# Tuning a minibinder against a protein-disulfide reductase

The target is a protein-disulfide reductase from Ecdysozoa.

Target sequence: MGNTANSNSKQPATSAAQMSVDPKGKNMSLLAGVKLEKRDKTLVDATEALAGKAVGFYFSAHWCPPCRGFTPILKDFYEEVEDEFEVVFVSFDRSESDLKMYMSEHGDWYHIPYGNDAIKELSTKYGVSGIPALIIVKPDGTEVTKDGRNDVQNGKDPKATVAKWKA

Starting binder sequence: QITPNGMSDAELRERILQGMYNRMMVTFLLYADENPEFARMAERLDRIHAAGDDEELVRLYREFLPVLRRFRAQ

The two are predicted to dock like this:
């Protein structure tokens, strides 16, 4: 069941209000006011883009050989589950042009715009000290695992994997 | 030689060097806005890596570890 309509969830009104009610302290607050970007340069508010989905923060860069090896695996996984799971590429590329060039190898997911403070904020929040890293959070922003790479590579059923993350 | 995990000494060495490069580059890029020298160190690291100078890569990594510790202690 591919979700060809990237029309987002029906939850139009109150994602920001739910975050401001502070369920478990700043779950997705780091992305409040951040616009996520697609390869085609479409910009979408992060709260709208990620609503109702498990989120994989994918810390990666083109200069990183194991990243380039993992990206196609994540892409194949994502294509099975994009209606319930979203990827946000958090780039450690050294220029905007390198970031954009690397995206040609990516799935049709979001990235944090080059130069946005959220890159550092997310990296420090999750303690990223090497890449690739795939940090999985629930729709409410609660961290599920820092080992999302292993779950993606070892799982035989992407739908079951995402259901487990969201449970 | 083959390690207990079935990895040759050459494969293990390459994995370690790649990890050193990765960890340094991530740190340099992540904190370059607060530490202008980290941008220069990222460029130095790229030159070392492009030259295949593994001894200098390890030397840079050893130089980097105390800096990382002081930085994280703040």

Every structure and outcome here reflects how a prediction model sees the interface, and none is a laboratory measurement.

## The binder's first helix

What happens with M25S/V26E/Y31F, given that binder M25 touches target W63, V26 touches target F92, S129, G130 and I131, and Y31 touches target K120?

The variant ranks far worse, so the starting design remains the baseline, the best design so far. The binder cannot be placed reliably, leaving no new contacts to interpret. Burying a charge at position 26 is a plausible cause, but this trial cannot separate the mutations.

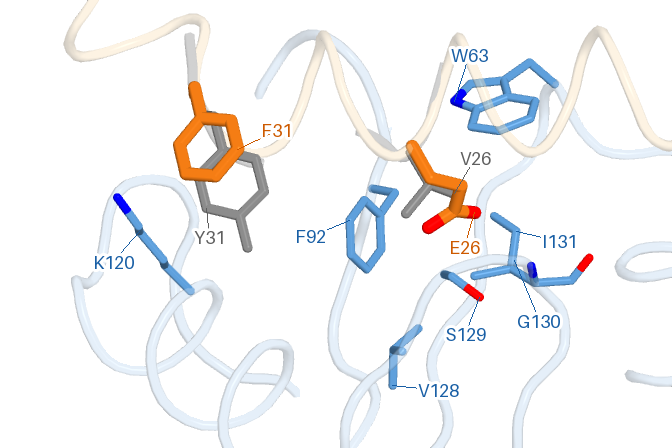
V26E and Y31F are laid onto the earlier pose, with old side chains gray, new ones orange and target residues, including F92, K120 and I131, blue. Only one of the repeated predictions is pictured each time, with dashes for its possible hydrogen bonds; the discussion ignores those that don't recur across predictions.

Binder N22 lies against target G130 and I131 and hydrogen-bonds to the latter's backbone. How does N22V fare?

It ranks higher and becomes the baseline. Valine gives up the hydrogen bond but keeps both neighbors and adds target W63 and C64. Binder Q18 and Y21 gain target P65, while binder V26 loses target G130. In this setting, the added nonpolar packing probably makes up for the missing bond.

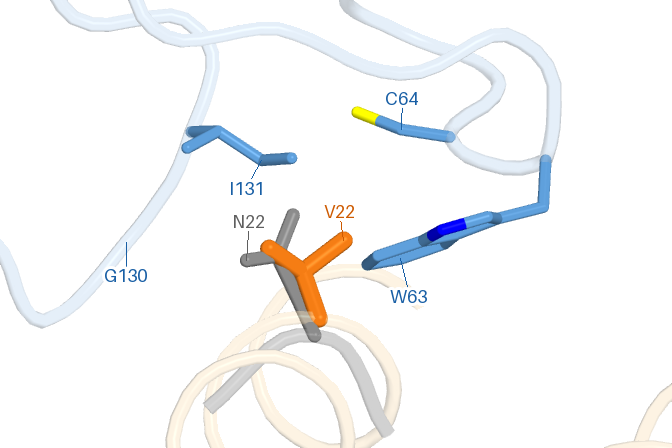
N22V is shown with target W63, C64, G130 and I131.

What does L29E do, where the binder's leucine rests against target W63, F92 and R94?

This design is far inferior by the score and is dropped. Glutamate forms a salt bridge with target R94 but leaves both aromatic residues. A charge pair seems a poor substitute for hydrophobic packing here.

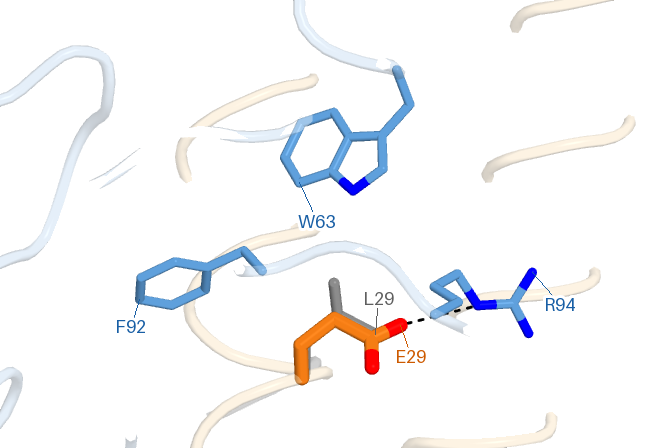
L29E is shown with target W63, F92 and R94.

## Around target K120, R94 and F92

In the loop after the binder's first helix, D33 forms a salt bridge with target K120. What follows from D33Y?

The variant ranks far lower, and aspartate stays. Tyrosine finds no lasting partner on the target, binder Y21 loses target P65, and binder V22 loses target I131. The salt bridge is gone too, but the distant losses suggest that the bulky ring may disturb how the helix sits.

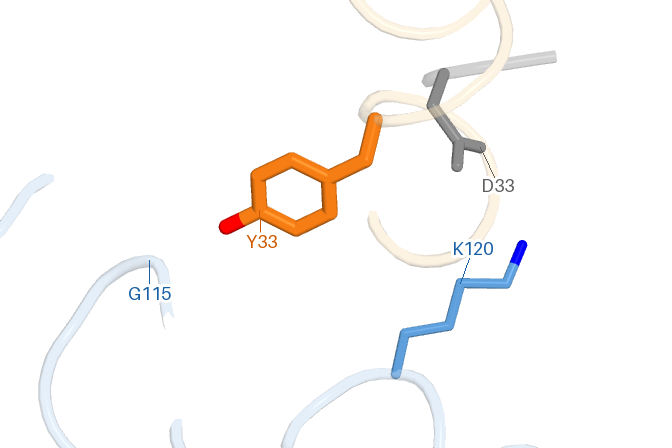
D33Y is shown with target G115 and K120.

How does E43Y compare with the baseline, when this glutamate on the binder's second helix only grazes target R94?

It ranks worse and is not kept. Tyrosine makes no stable target contact, while binder Y21 loses target P65 and binder L29 loses target F92. Removing a negative charge near the arginine may matter, although so faint an original contact explains little.

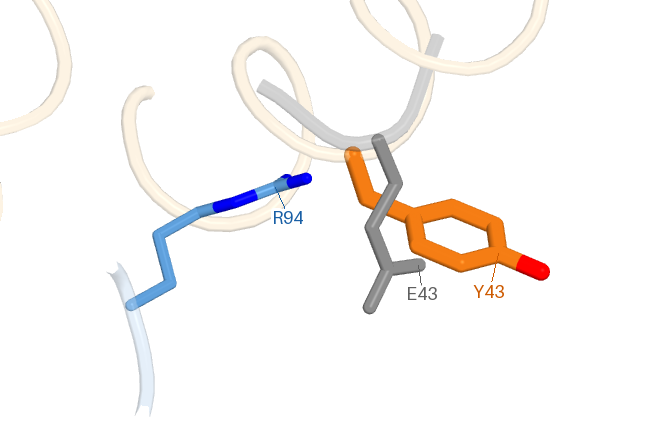
E43Y is shown with target R94.

Back on the first helix, binder V26 sits against target F92, S129 and I131. What is the effect of V26W?

The design ranks far worse, so valine remains. Tryptophan keeps those neighbors and adds target V128 and G130, but binder L29 comes away from target F92. The large ring probably gains its contacts at the expense of the fit beside it.

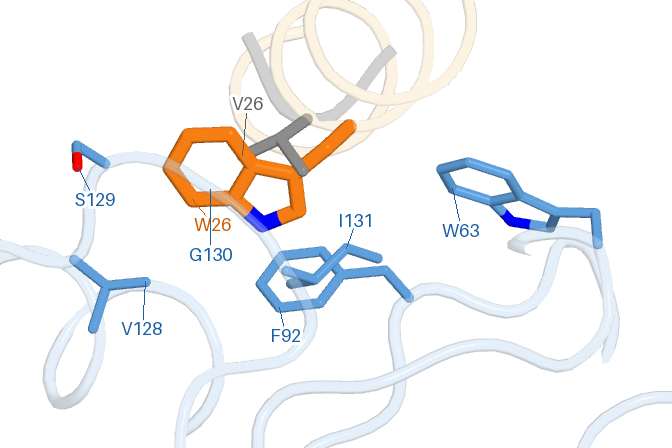
V26W is shown with target W63, F92 and V128 through I131.

What about V26L, which replaces the same valine beside target F92, S129 and I131?

This variant is inferior by the score, and the baseline holds. Leucine touches target F92, S129 and G130 but misses I131, and binder L29 again loses target F92. Both larger residues disrupt the same neighboring contact, suggesting that this site suits a compact side chain.

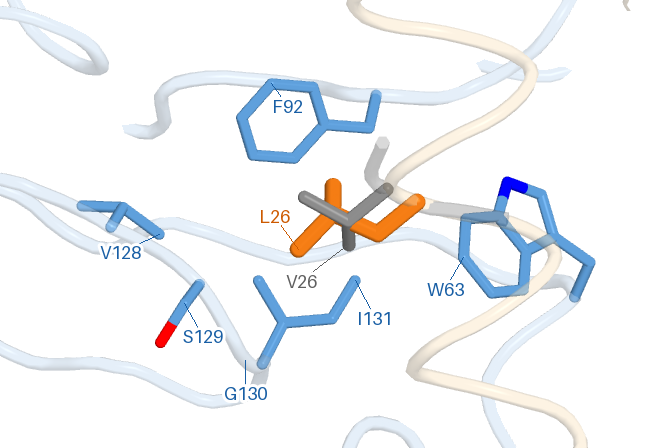
V26L is shown with target W63, F92 and V128 through I131.

How does D33N fare, putting an amide in place of the binder's loop acid that pairs with target K120?

It ranks about the same and is not adopted. Asparagine has no persistent target contact, and binder Y21 loses target P65. The salt bridge therefore looks dispensable, and the earlier drop with tyrosine more likely comes from the ring than from the lost charge.

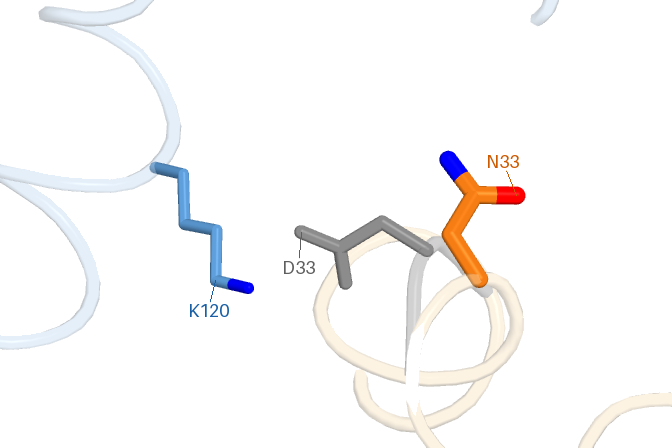
D33N is shown with target K120.

## Along the first helix's contact face

Binder Q18 touches target P65, L29 touches target W63, F92 and R94, and L30 touches target F92, K120 and S123. What does Q18F/L29G/L30M produce?

The combination ranks far lower and is discarded. Binder F18 meets target C64, P65 and P66, and M30 meets target F92, S123 and T124, but G29 holds no steady contact. Binder V26 gains target V128 and G130, while binder Y21 loses target P65 and V22 loses target I131. Glycine is a likely culprit because it removes a packing side chain and tends to loosen helices, though no mutation is isolated here.

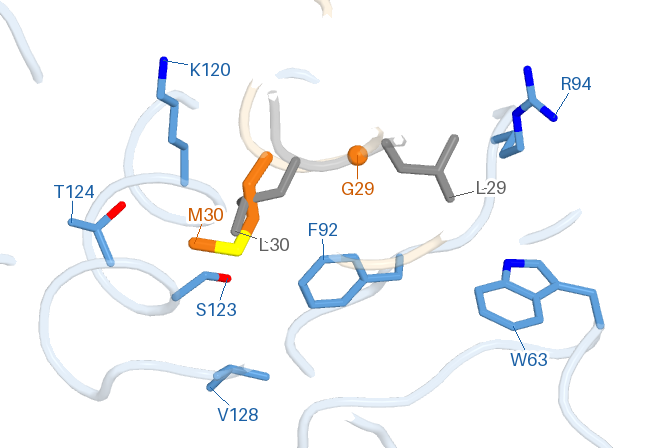
L30M and L29G are shown with target residues including W63, F92, R94, K120 and S123.

What happens when L29F alone replaces the binder leucine that meets target W63, F92 and R94?

The result is superior by the score, so the baseline now carries N22V/L29F. Phenylalanine keeps target F92, trades W63 and R94 for I119, and makes a backbone hydrogen bond to target K120. Binder V26 regains target G130, while binder Y21 loses target P65 and binder E34 loses its salt bridge to target K120. The nonpolar ring probably fills the space by target F92 and I119 better than leucine does.

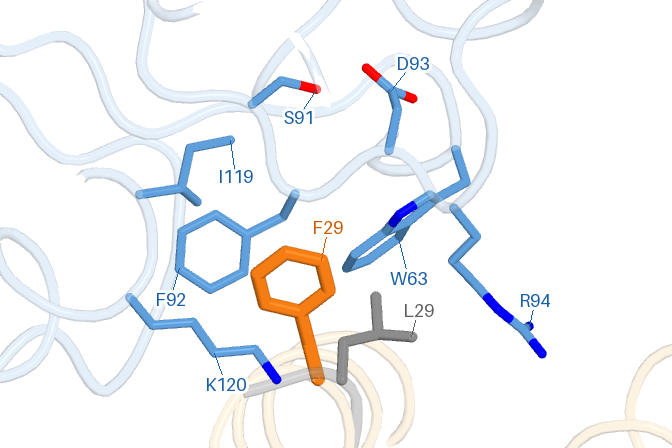
L29F is shown with target residues including W63, F92, R94, I119 and K120.

With binder F29 against target F92 and I119 and hydrogen-bonded to K120, how does F29Y compare?

It ranks far worse, and phenylalanine is retained. Tyrosine touches target F92 and R94, losing I119 and the hydrogen bond. Binder L30 also loses target K120, although binder E34 regains its salt bridge there. The added hydroxyl may be too polar or too large for the space, forcing the ring into another position.

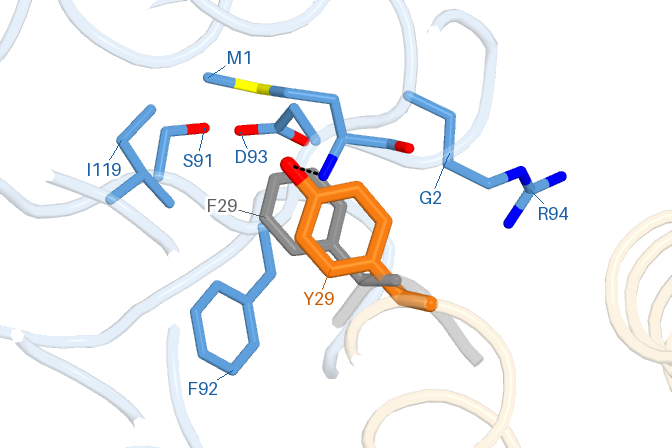
F29Y is shown with the old binder laid onto the new pose, near target residues including F92, R94 and I119.

## The binder's loops

Binder S8 lies in a loop with no regular target contact. What does S8E change?

The design is about level by the score, so serine stays. Glutamate also finds no partner, though binder V22 picks up target C64. Position 8 probably faces solvent, where either polar residue is comfortable.

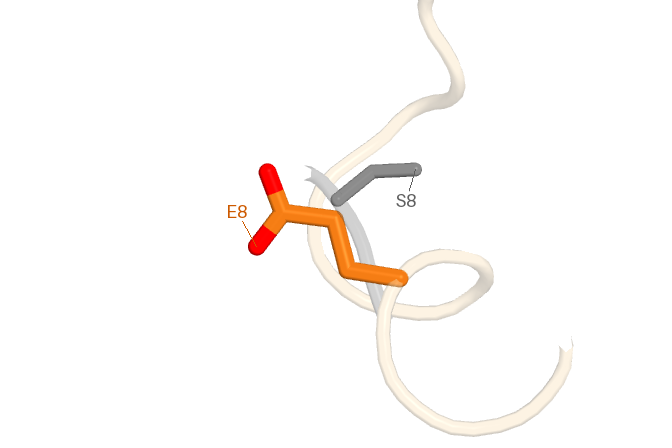
S8E is shown, with no target residue near enough to draw.

What about P4G/S8E/E34D, at binder loop positions that have no steady hold on the target in the baseline?

The ranking is essentially unchanged, and none of these mutations is carried forward. The new residues also stay clear of the target, which likely explains the tolerance.

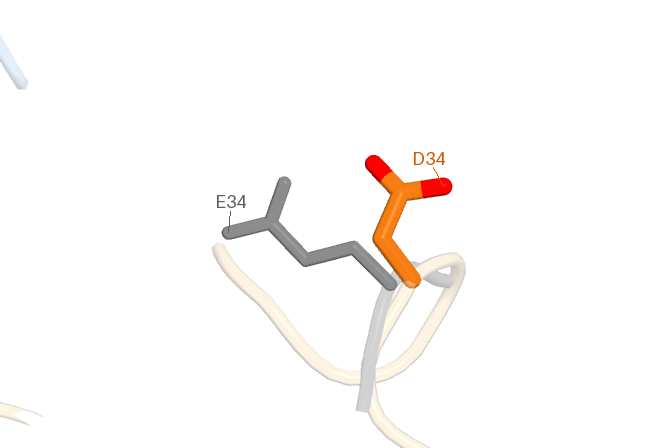
E34D is shown, with no target residue near enough to draw.

## The second helix and the target loop at I131

Binder V22 now touches target W63 and I131, while A39 and A42 on the binder's second helix have no consistent target contact. How does V22N/A39K/A42E fare?

It ranks better and becomes the baseline. The restored N22 keeps both neighbors and recovers its hydrogen bond to the backbone of target I131. Binder E42 forms a salt bridge with target R94, binder K39 stays unengaged, and binder F29 adds packing against target K120.

The new polar contacts plausibly help, but no single mutation can take the credit. Valine outranks asparagine in the earlier background, so either the preference depends on context or the other mutations outweigh a cost.

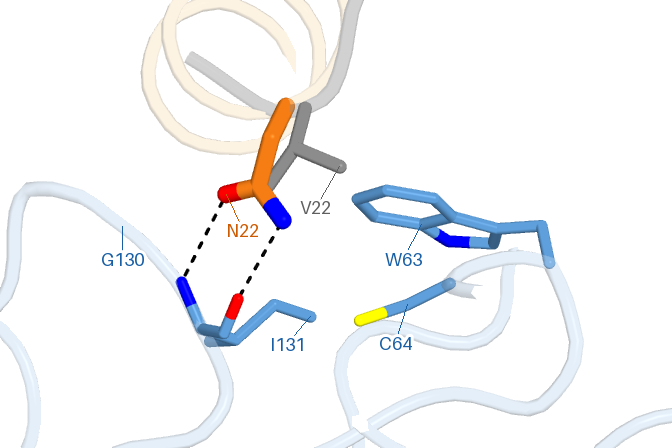
V22N is shown with target W63, C64, G130 and I131.

Binder R23, on the first helix, leans on target S129. What does R23T do?

The two designs rank about equally, and arginine stays. Threonine only brushes target S129, suggesting that this contact contributes little.

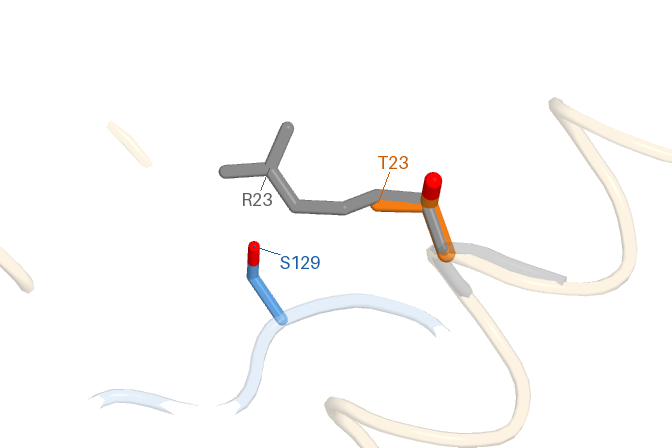
R23T is shown with target S129.

## The interface as a whole

The best design overall comes from the V22N/A39K/A42E trial. Because position 22 returns to asparagine, it differs from the start only by L29F/A39K/A42E. It ranks far higher than the start, and its interface is predicted with confidence.

Final binder sequence: QITPNGMSDAELRERILQGMYNRMMVTFFLYADENPEFKRMEERLDRIHAAGDDEELVRLYREFLPVLRRFRAQ

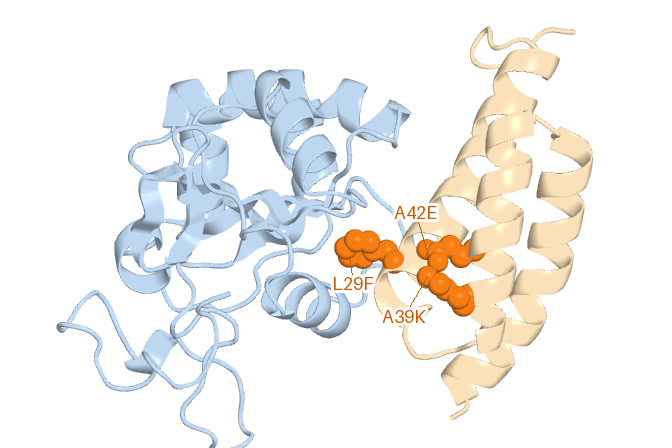
The final complex is shown with the target pale blue, the binder pale orange and the side chains changed by L29F/A39K/A42E as orange spheres.

The predictions favor a helix with a closely fitted, largely hydrophobic face. Binder Y21 and M25 cover target W63, while binder V26, F29 and L30 gather around target F92. Among the residues tried, compact valine suits position 26 best and phenylalanine suits position 29. Position 22 can meet target I131 through either valine's packing or asparagine's hydrogen bond.

Around that core, the favored design pairs binder E42 and D46 with target R94, although neither acid is tested alone. The bridge from binder D33 to target K120 appears optional, and binder positions 4, 8, 23 and 34 tolerate the mutations tried.

The predictions disfavor larger side chains at binder position 26, glutamate or tyrosine at 29, and tyrosine at 33 or 43. Charge at 26 and glycine at 29 also look best avoided, though that evidence comes only from combined mutations.